The target is an FMN-binding domain protein from the Terrabacteria group.

Target sequence (residues unprefixed): MQVQITVSGGSISTVTAIKYPNETNQSQTISAQVIPTYEQEAVSAQSADIKLVSGATETYTGFTGSLQDAINQAEQGGS

Starting antibody Fv (heavy chain H:, light chain L:, each numbered sequentially): VH: EVQLVESGGGLVQPGGSLRLSCVASGFTFSNYWMNWVRQAPGKGLEWLSYISLNSGFIYYADSVKGRFTISRDNAKNSMYLQMNSLRAEDTAVYYCVRKQGGFRGGSGGGGLGSWGQGTLVTVSS VL: DIVMTQSPLSLPVTPGEPASISCRSSQSFLNLPPTFLDWYLQKPGQSPQLLIYLVSKRASGVPDRFSGSGSGTDFTLKISRVEAEDVGVYYCMQRHSNPTFGQGTRLEIK

Predicted starting complex, target first:
């Protein structure tokens, strides 16, 4: 899972998953269904602190971890 | 200084309704997710609901889903909890709670950092 | 819902001695950061206050005698030297799903 953020005016303006789990048909379906919700919730929360969707634990774990990495990089780069 | 002041608690009969209010000051209310948490007398904490900045995300604990409705009015720096079909087990102190968060503006995934003083709701016949 | 189980439920301590409180979750998805696991303290007659967030980060103004650790399903709050002002009920909470608190640990001076 790879997540990219854009920052505008000191806040996160977009969150985009650009690589996500698709090794099984079930993984592809779950990822496609939950990723947009996670992206929107992350922008609203301004953080990786988003709600796990039942049945999507693998996607959630990958998304929140990758998002936190992206946030950490953006905070470093803004110094 | 962050301040959260709950009101609207009181005595109500089972099956009744009550509307709680929380008025916020000392911060930009519209930038924070808000929560309701309750505590029955002599018991532990129970999270009830939270609401995102513009009400785009709203979540409820199973114990209150379908009976309680959270809302906010960002122009009035206020959050509300409409409680319907009240039961004896809803007797508790109800806390208004601000979630910490915000990229560069907070603790980045922080917890429930600011709590009001609570308002008591008693459901008794 | 994810169930958070604390032990002990009652913890009498002598001032100046260490104290340790355990919290266990019914579900593990917490093997890699970030882990949304917090600790709260409710002193007698007061509202709860945030003590530790993200497993191990102290909230502003929290003394460094408080520390948090853990991973997976098992998390621990430690107080290196208990002071009289530490009396109260300690709650862990997860916020990966709908937030759920542990049942609380009452810390008392014996």

All structures and binding effects here are computed, and however plausible, none has been measured.

## Variant 1

In the starting design, H:G110 in CDR-H3 grazes target D49, and L:F29 in CDR-L1 rests against L52. What does H:G110E + L:F29L do?

Prediction: Predicted affinity decreases, and no reliable pose emerges. Glutamate may be repelled by D49, or leucine may cover L52 less well. The starting design remains the running best.

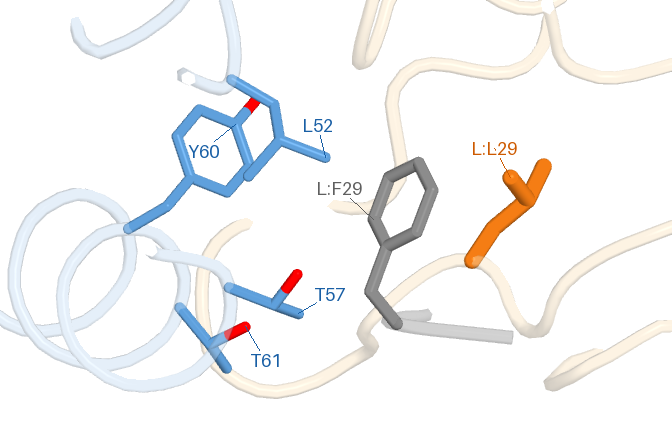
L:F29L near target L52, T57, Y60 and T61, with the old side chain gray, the new one orange and target residues blue. The close-ups each come from a single predicted structure, whose polar contacts are dashed; the text counts only contacts that most of the models share.

## Variant 2

H:F57 in CDR-H2 lies against target helix residues Q40, E41 and S44. How does H:F57M fare?

Prediction: The replacement is computed to be unfavorable and is dropped. The pose is uncertain, but a flat ring plausibly covers this helix better than flexible methionine.

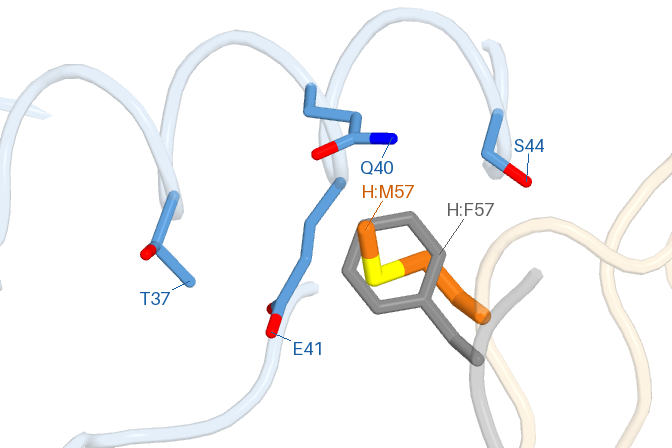
H:F57M beside target T37, Q40, E41 and S44.

## Variant 3

H:S107 in CDR-H3 makes no lasting target contact. What follows from H:S107G?

Prediction: Predicted affinity rises, giving a new running best. H:G107 brushes S44, A45 and Q46, and H:G108 gains a backbone hydrogen bond with A45, although H:K99 and H:F103 lose some packing. Glycine's flexibility may let the loop settle closer.

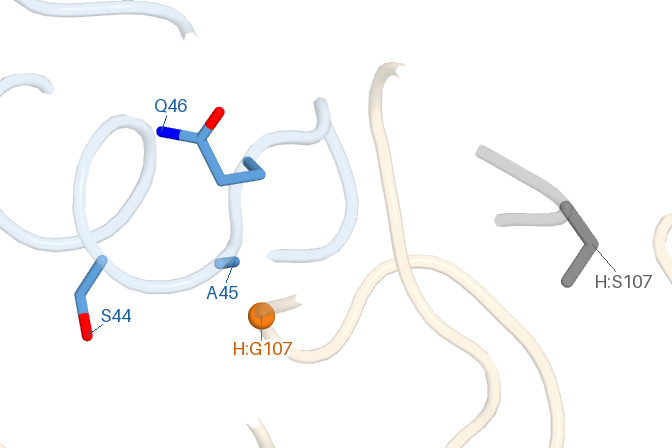
H:S107G near target S44, A45 and Q46.

## Variant 4

H:W33 in CDR-H1 covers E41, S44 and A45 and hydrogen-bonds to S44, while H:N54 in CDR-H2 has no stable contact. What about H:W33N + H:N54D?

Prediction: This variant is predicted to bind more tightly and becomes the running best. H:N33 hydrogen-bonds to the A45 backbone, H:D54 and H:S52 both bond to S44, and H:L53 meets Q46, though the H:G108 bond and some light-chain packing disappear. Removing the bulky ring may let CDR-H2 approach, but neither replacement is tested alone.

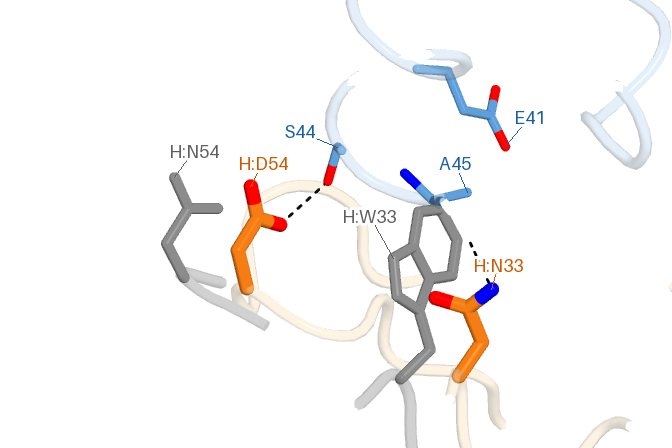
H:W33N + H:N54D with target E41, S44 and A45.

## Variant 5

H:S52 hydrogen-bonds to S44, H:G102 skims Q46, S47 and E75, and L:L30 leans on T57 and T61. What is the effect of H:S52G + H:G102I + L:L30F?

Prediction: Predicted affinity falls sharply, and the variant is discarded. With no dependable pose, the lost serine hydroxyl and crowding by either larger side chain are all possible causes.

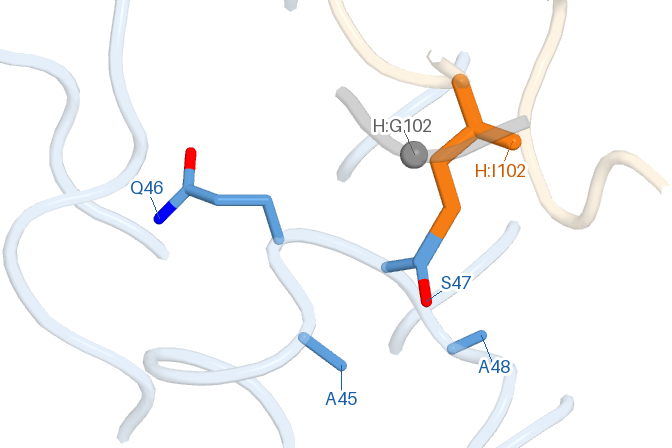
H:G102I near target A45, Q46, S47 and A48.

## Variant 6

H:D54 bonds to S44. H:F103 in CDR-H3 nestles among V7, G10, S11, I12, Q46, A74 and E75, with a backbone hydrogen bond to Q46. How does H:D54N + H:F103L compare?

Prediction: It is predicted to bind much more weakly and is not kept. H:N54 preserves the S44 contacts, but H:L103 reaches only V7, I12 and E75 and loses the backbone bond. The likelier cause is that leucine underfills this partly hydrophobic pocket.

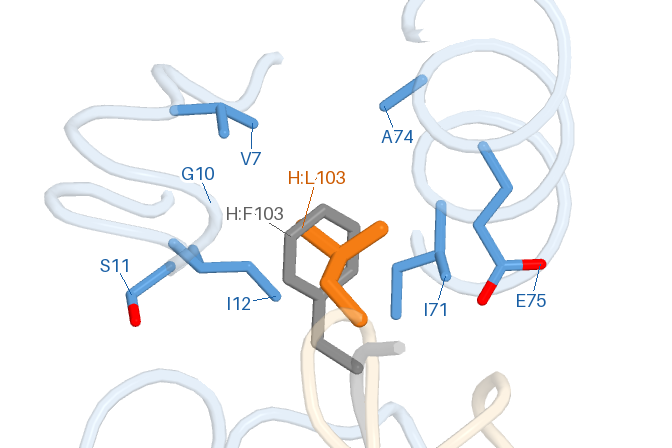
H:F103L among target V7, I12, I71, A74 and E75.

## Variant 7

H:Y50 in CDR-H2 lightly touches A45, and H:K99 in CDR-H3 forms a salt bridge with D49. Does H:Y50S + H:K99H help or hurt?

Prediction: The pair is expected to hurt greatly and is dropped. No trustworthy pose results. Histidine, shorter and mostly neutral, probably cannot maintain the salt bridge, and losing tyrosine may leave a cavity.

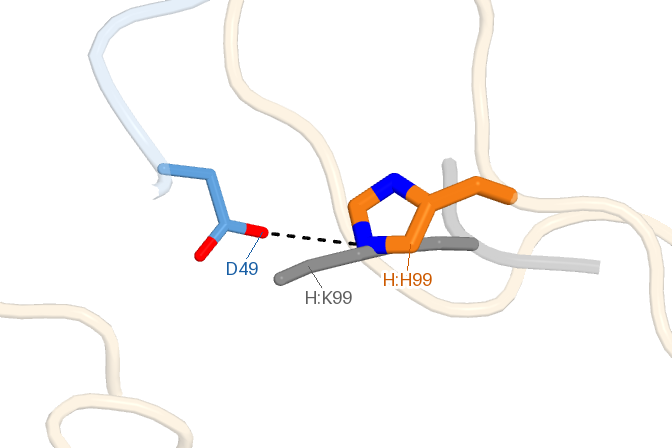
H:K99H beside target D49.

## Variant 8

H:N33 sits against A45 and hydrogen-bonds to its backbone. What happens with H:N33T?

Prediction: Predicted affinity decreases steeply, so asparagine stays. Threonine still touches A45 but loses the bond, and a new backbone bond between H:L53 and S44 does not compensate. Its shorter, branched side chain probably lacks the amide's reach.

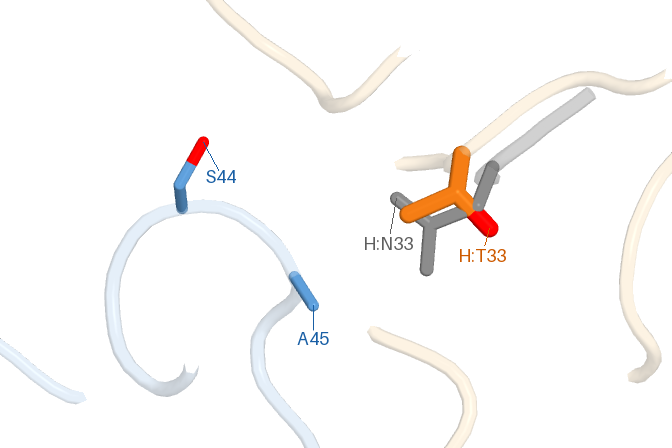
H:N33T beside target S44 and A45.

## Variant 9

Neither H:Q100 nor H:G105 in CDR-H3 holds a persistent target contact. What does H:Q100N + H:G105R bring?

Prediction: Predicted affinity increases, making this the running best. H:R105 lies against Q46, which H:F103 stops packing against, and H:N100 still makes no lasting contact. This exchange does not clearly explain the gain.

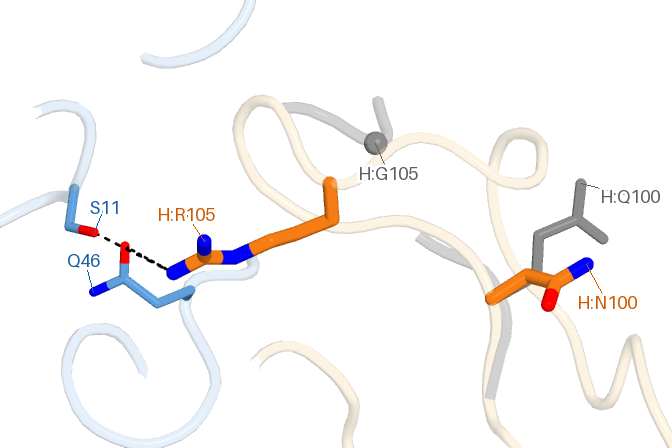
H:Q100N + H:G105R with target S11 and Q46.

## Variant 10

L:L32 in CDR-L1 rests on target helix residue T61. How does L:L32Y fare?

Prediction: Predicted affinity is essentially unchanged, and the running best keeps leucine. Tyrosine touches G65 as well as T61, but this extra surface apparently adds little.

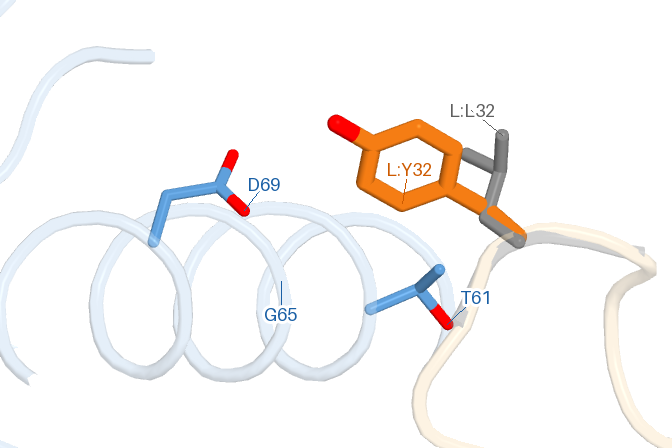
L:L32Y near target T61, G65 and D69.

## Variant 11

H:G102 skims Q46, S47 and E75, L:L32 rests on T61, and L:P33 grazes G65. What comes of H:G102E + L:L32Y + L:P33Q?

Prediction: The combination is computed to be favorable and becomes the running best. L:Y32 now spans T57, Y60 and T61, L:Q33 makes backbone hydrogen bonds with T64 and G65, and H:G107 bonds to Q68. H:E102 makes only glancing contact, while L:L30 and H:R105 lose their packing. Replacing proline frees a backbone NH and may reseat the tyrosine, which was neutral alone, though the credit cannot be divided.

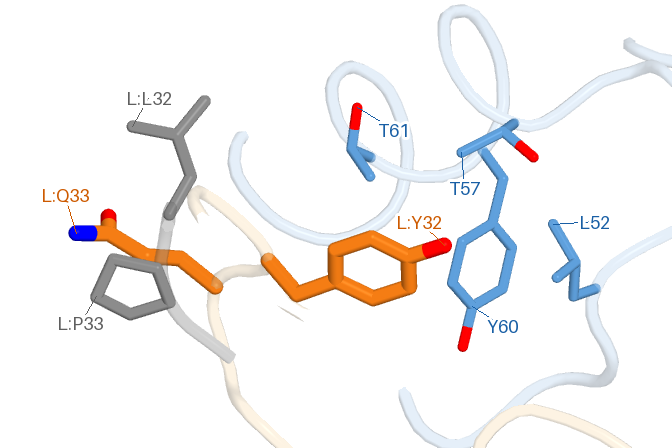
L:L32Y + L:P33Q with target L52, T57, Y60 and T61.

## Variant 12

H:L53 contacts A45 and Q46, H:K99 pairs with D49, and H:E102 brushes A45, Q46 and E75. What does H:L53A + H:K99G + H:E102P do?

Prediction: Predicted affinity falls a long way, leaving the running best in place. The pose is unreliable. Glycine cannot form the salt bridge, alanine offers less surface, and proline may distort CDR-H3, so any could contribute.

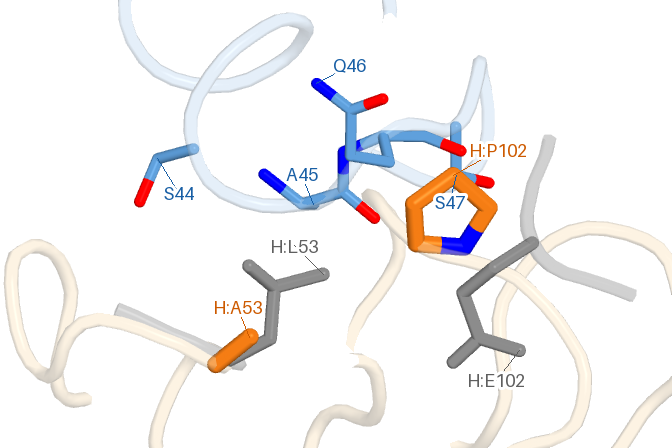
H:L53A + H:E102P near target S44, A45, Q46 and S47.

## Variant 13

H:N33 bonds to the A45 backbone, and L:Y32 covers T57, Y60 and T61. What about H:N33T + L:Y32G?

Prediction: The variant is computed to be strongly unfavorable and is set aside. Threonine again loses the A45 bond, glycine holds no contact, and the L:Q33 and H:G107 hydrogen bonds vanish. The tyrosine may brace its surroundings, but H:N33T was already very costly alone.

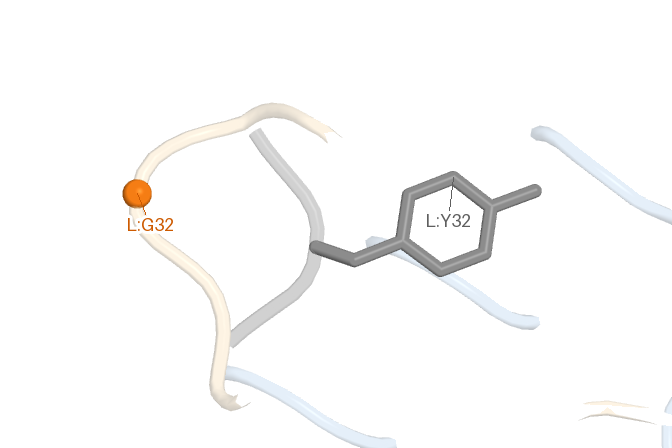
L:Y32G, with no target residue near enough to draw.

## Variant 14

H:L53 lies on A45 and Q46, and L:Y32 on T57, Y60 and T61. How does H:L53F + L:Y32F compare?

Prediction: Predicted affinity decreases greatly, and neither replacement is kept. L:F32 retains the tyrosine's contacts, whereas H:F53 shifts to S44. H:N33 loses its packing on A45, and the hydrogen bonds from H:S52 to S44 and H:R104 to E75 disappear. Bulk at H:53 is the likelier cause, although the missing tyrosine hydroxyl may matter.

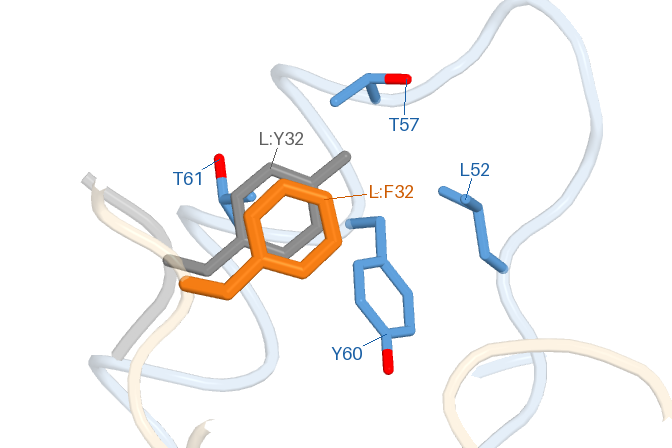
L:Y32F beside target L52, T57, Y60 and T61.

## Variant 15

In CDR-L1, L:N31 grazes T61 and L:F36 presses against D49. What follows from L:N31S + L:F36T?

Prediction: The pair is expected to hurt and is dropped. L:S31 skims T57 and T61, L:T36 scarcely reaches D49, and the H:G107 bond to Q68 is lost, though L:Y32 gains contact with L52. Threonine may be too small to stand in for the ring.

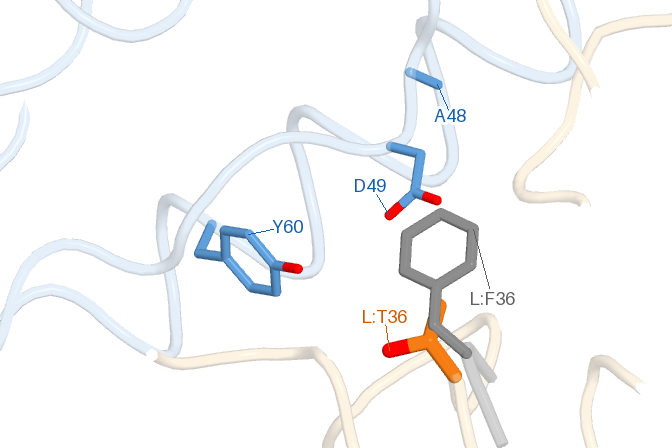
L:F36T near target A48, D49 and Y60.

## Variant 16

H:G106 in CDR-H3 brushes E75, and L:F36 presses against D49. What is the effect of H:G106L + L:F36N?

Prediction: This variant is predicted to bind more weakly and is not adopted. H:L106 meets I71 and L:N36 hydrogen-bonds to D49, but H:F103 loses packing on Q46 and L:Q33 its bond to T64. A polar contact may not make up for the ring, or leucine may restrict CDR-H3.

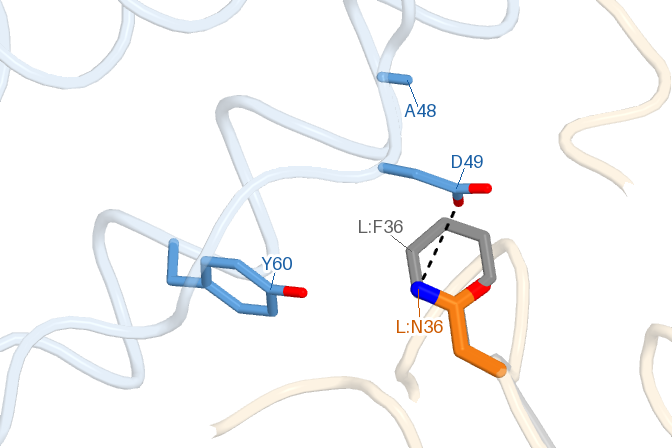
L:F36N near target A48, D49 and Y60.

## What the predictions favor

The best design overall is variant 11, which has a confidently modelled interface and is predicted to bind far more tightly than the start. It carries H:W33N + H:N54D + H:Q100N + H:G102E + H:G105R + H:S107G + L:L32Y + L:P33Q.

Final sequence: VH: EVQLVESGGGLVQPGGSLRLSCVASGFTFSNYNMNWVRQAPGKGLEWLSYISLDSGFIYYADSVKGRFTISRDNAKNSMYLQMNSLRAEDTAVYYCVRKNGEFRRGGGGGGLGSWGQGTLVTVSS VL: DIVMTQSPLSLPVTPGEPASISCRSSQSFLNYQPTFLDWYLQKPGQSPQLLIYLVSKRASGVPDRFSGSGSGTDFTLKISRVEAEDVGVYYCMQRHSNPTFGQGTRLEIK

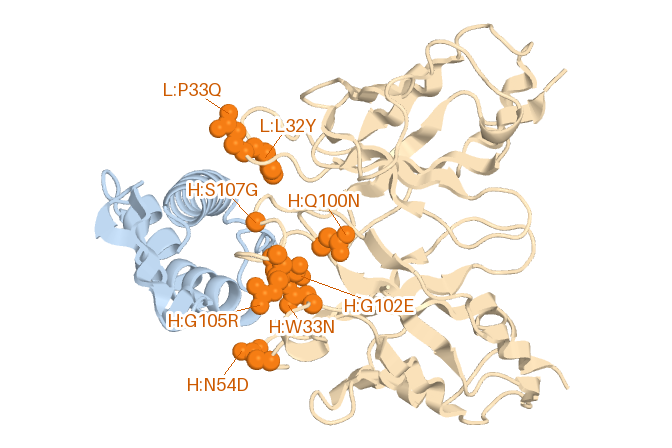
The final complex, with the target pale blue, the binder pale orange and side chains that differ from the start as orange spheres.

Around target S44 and A45, the predictions favor compact hydrogen-bonding side chains: asparagine at H:33, serine at H:52 and aspartate at H:54, with leucine between the last two. Further along that helix, they favor an aromatic ring at H:57 over Q40 and E41.

The pocket lined by V7, I12, I71 and A74 appears to want phenylalanine at H:103, within a loop where glycine suits H:107. Acidic D49 is met by positive charges at H:99 and L:95 and a ring at L:36. Along T57 to G65, the favored arrangement pairs tyrosine at L:32 with a backbone free to hydrogen-bond at L:33.

The clearest replacements to avoid, each tested alone, are threonine at H:33 and methionine at H:57. Combined replacements also argue, less directly, against shrinking H:F103 or L:F36, removing the charge of H:K99, or enlarging H:L53.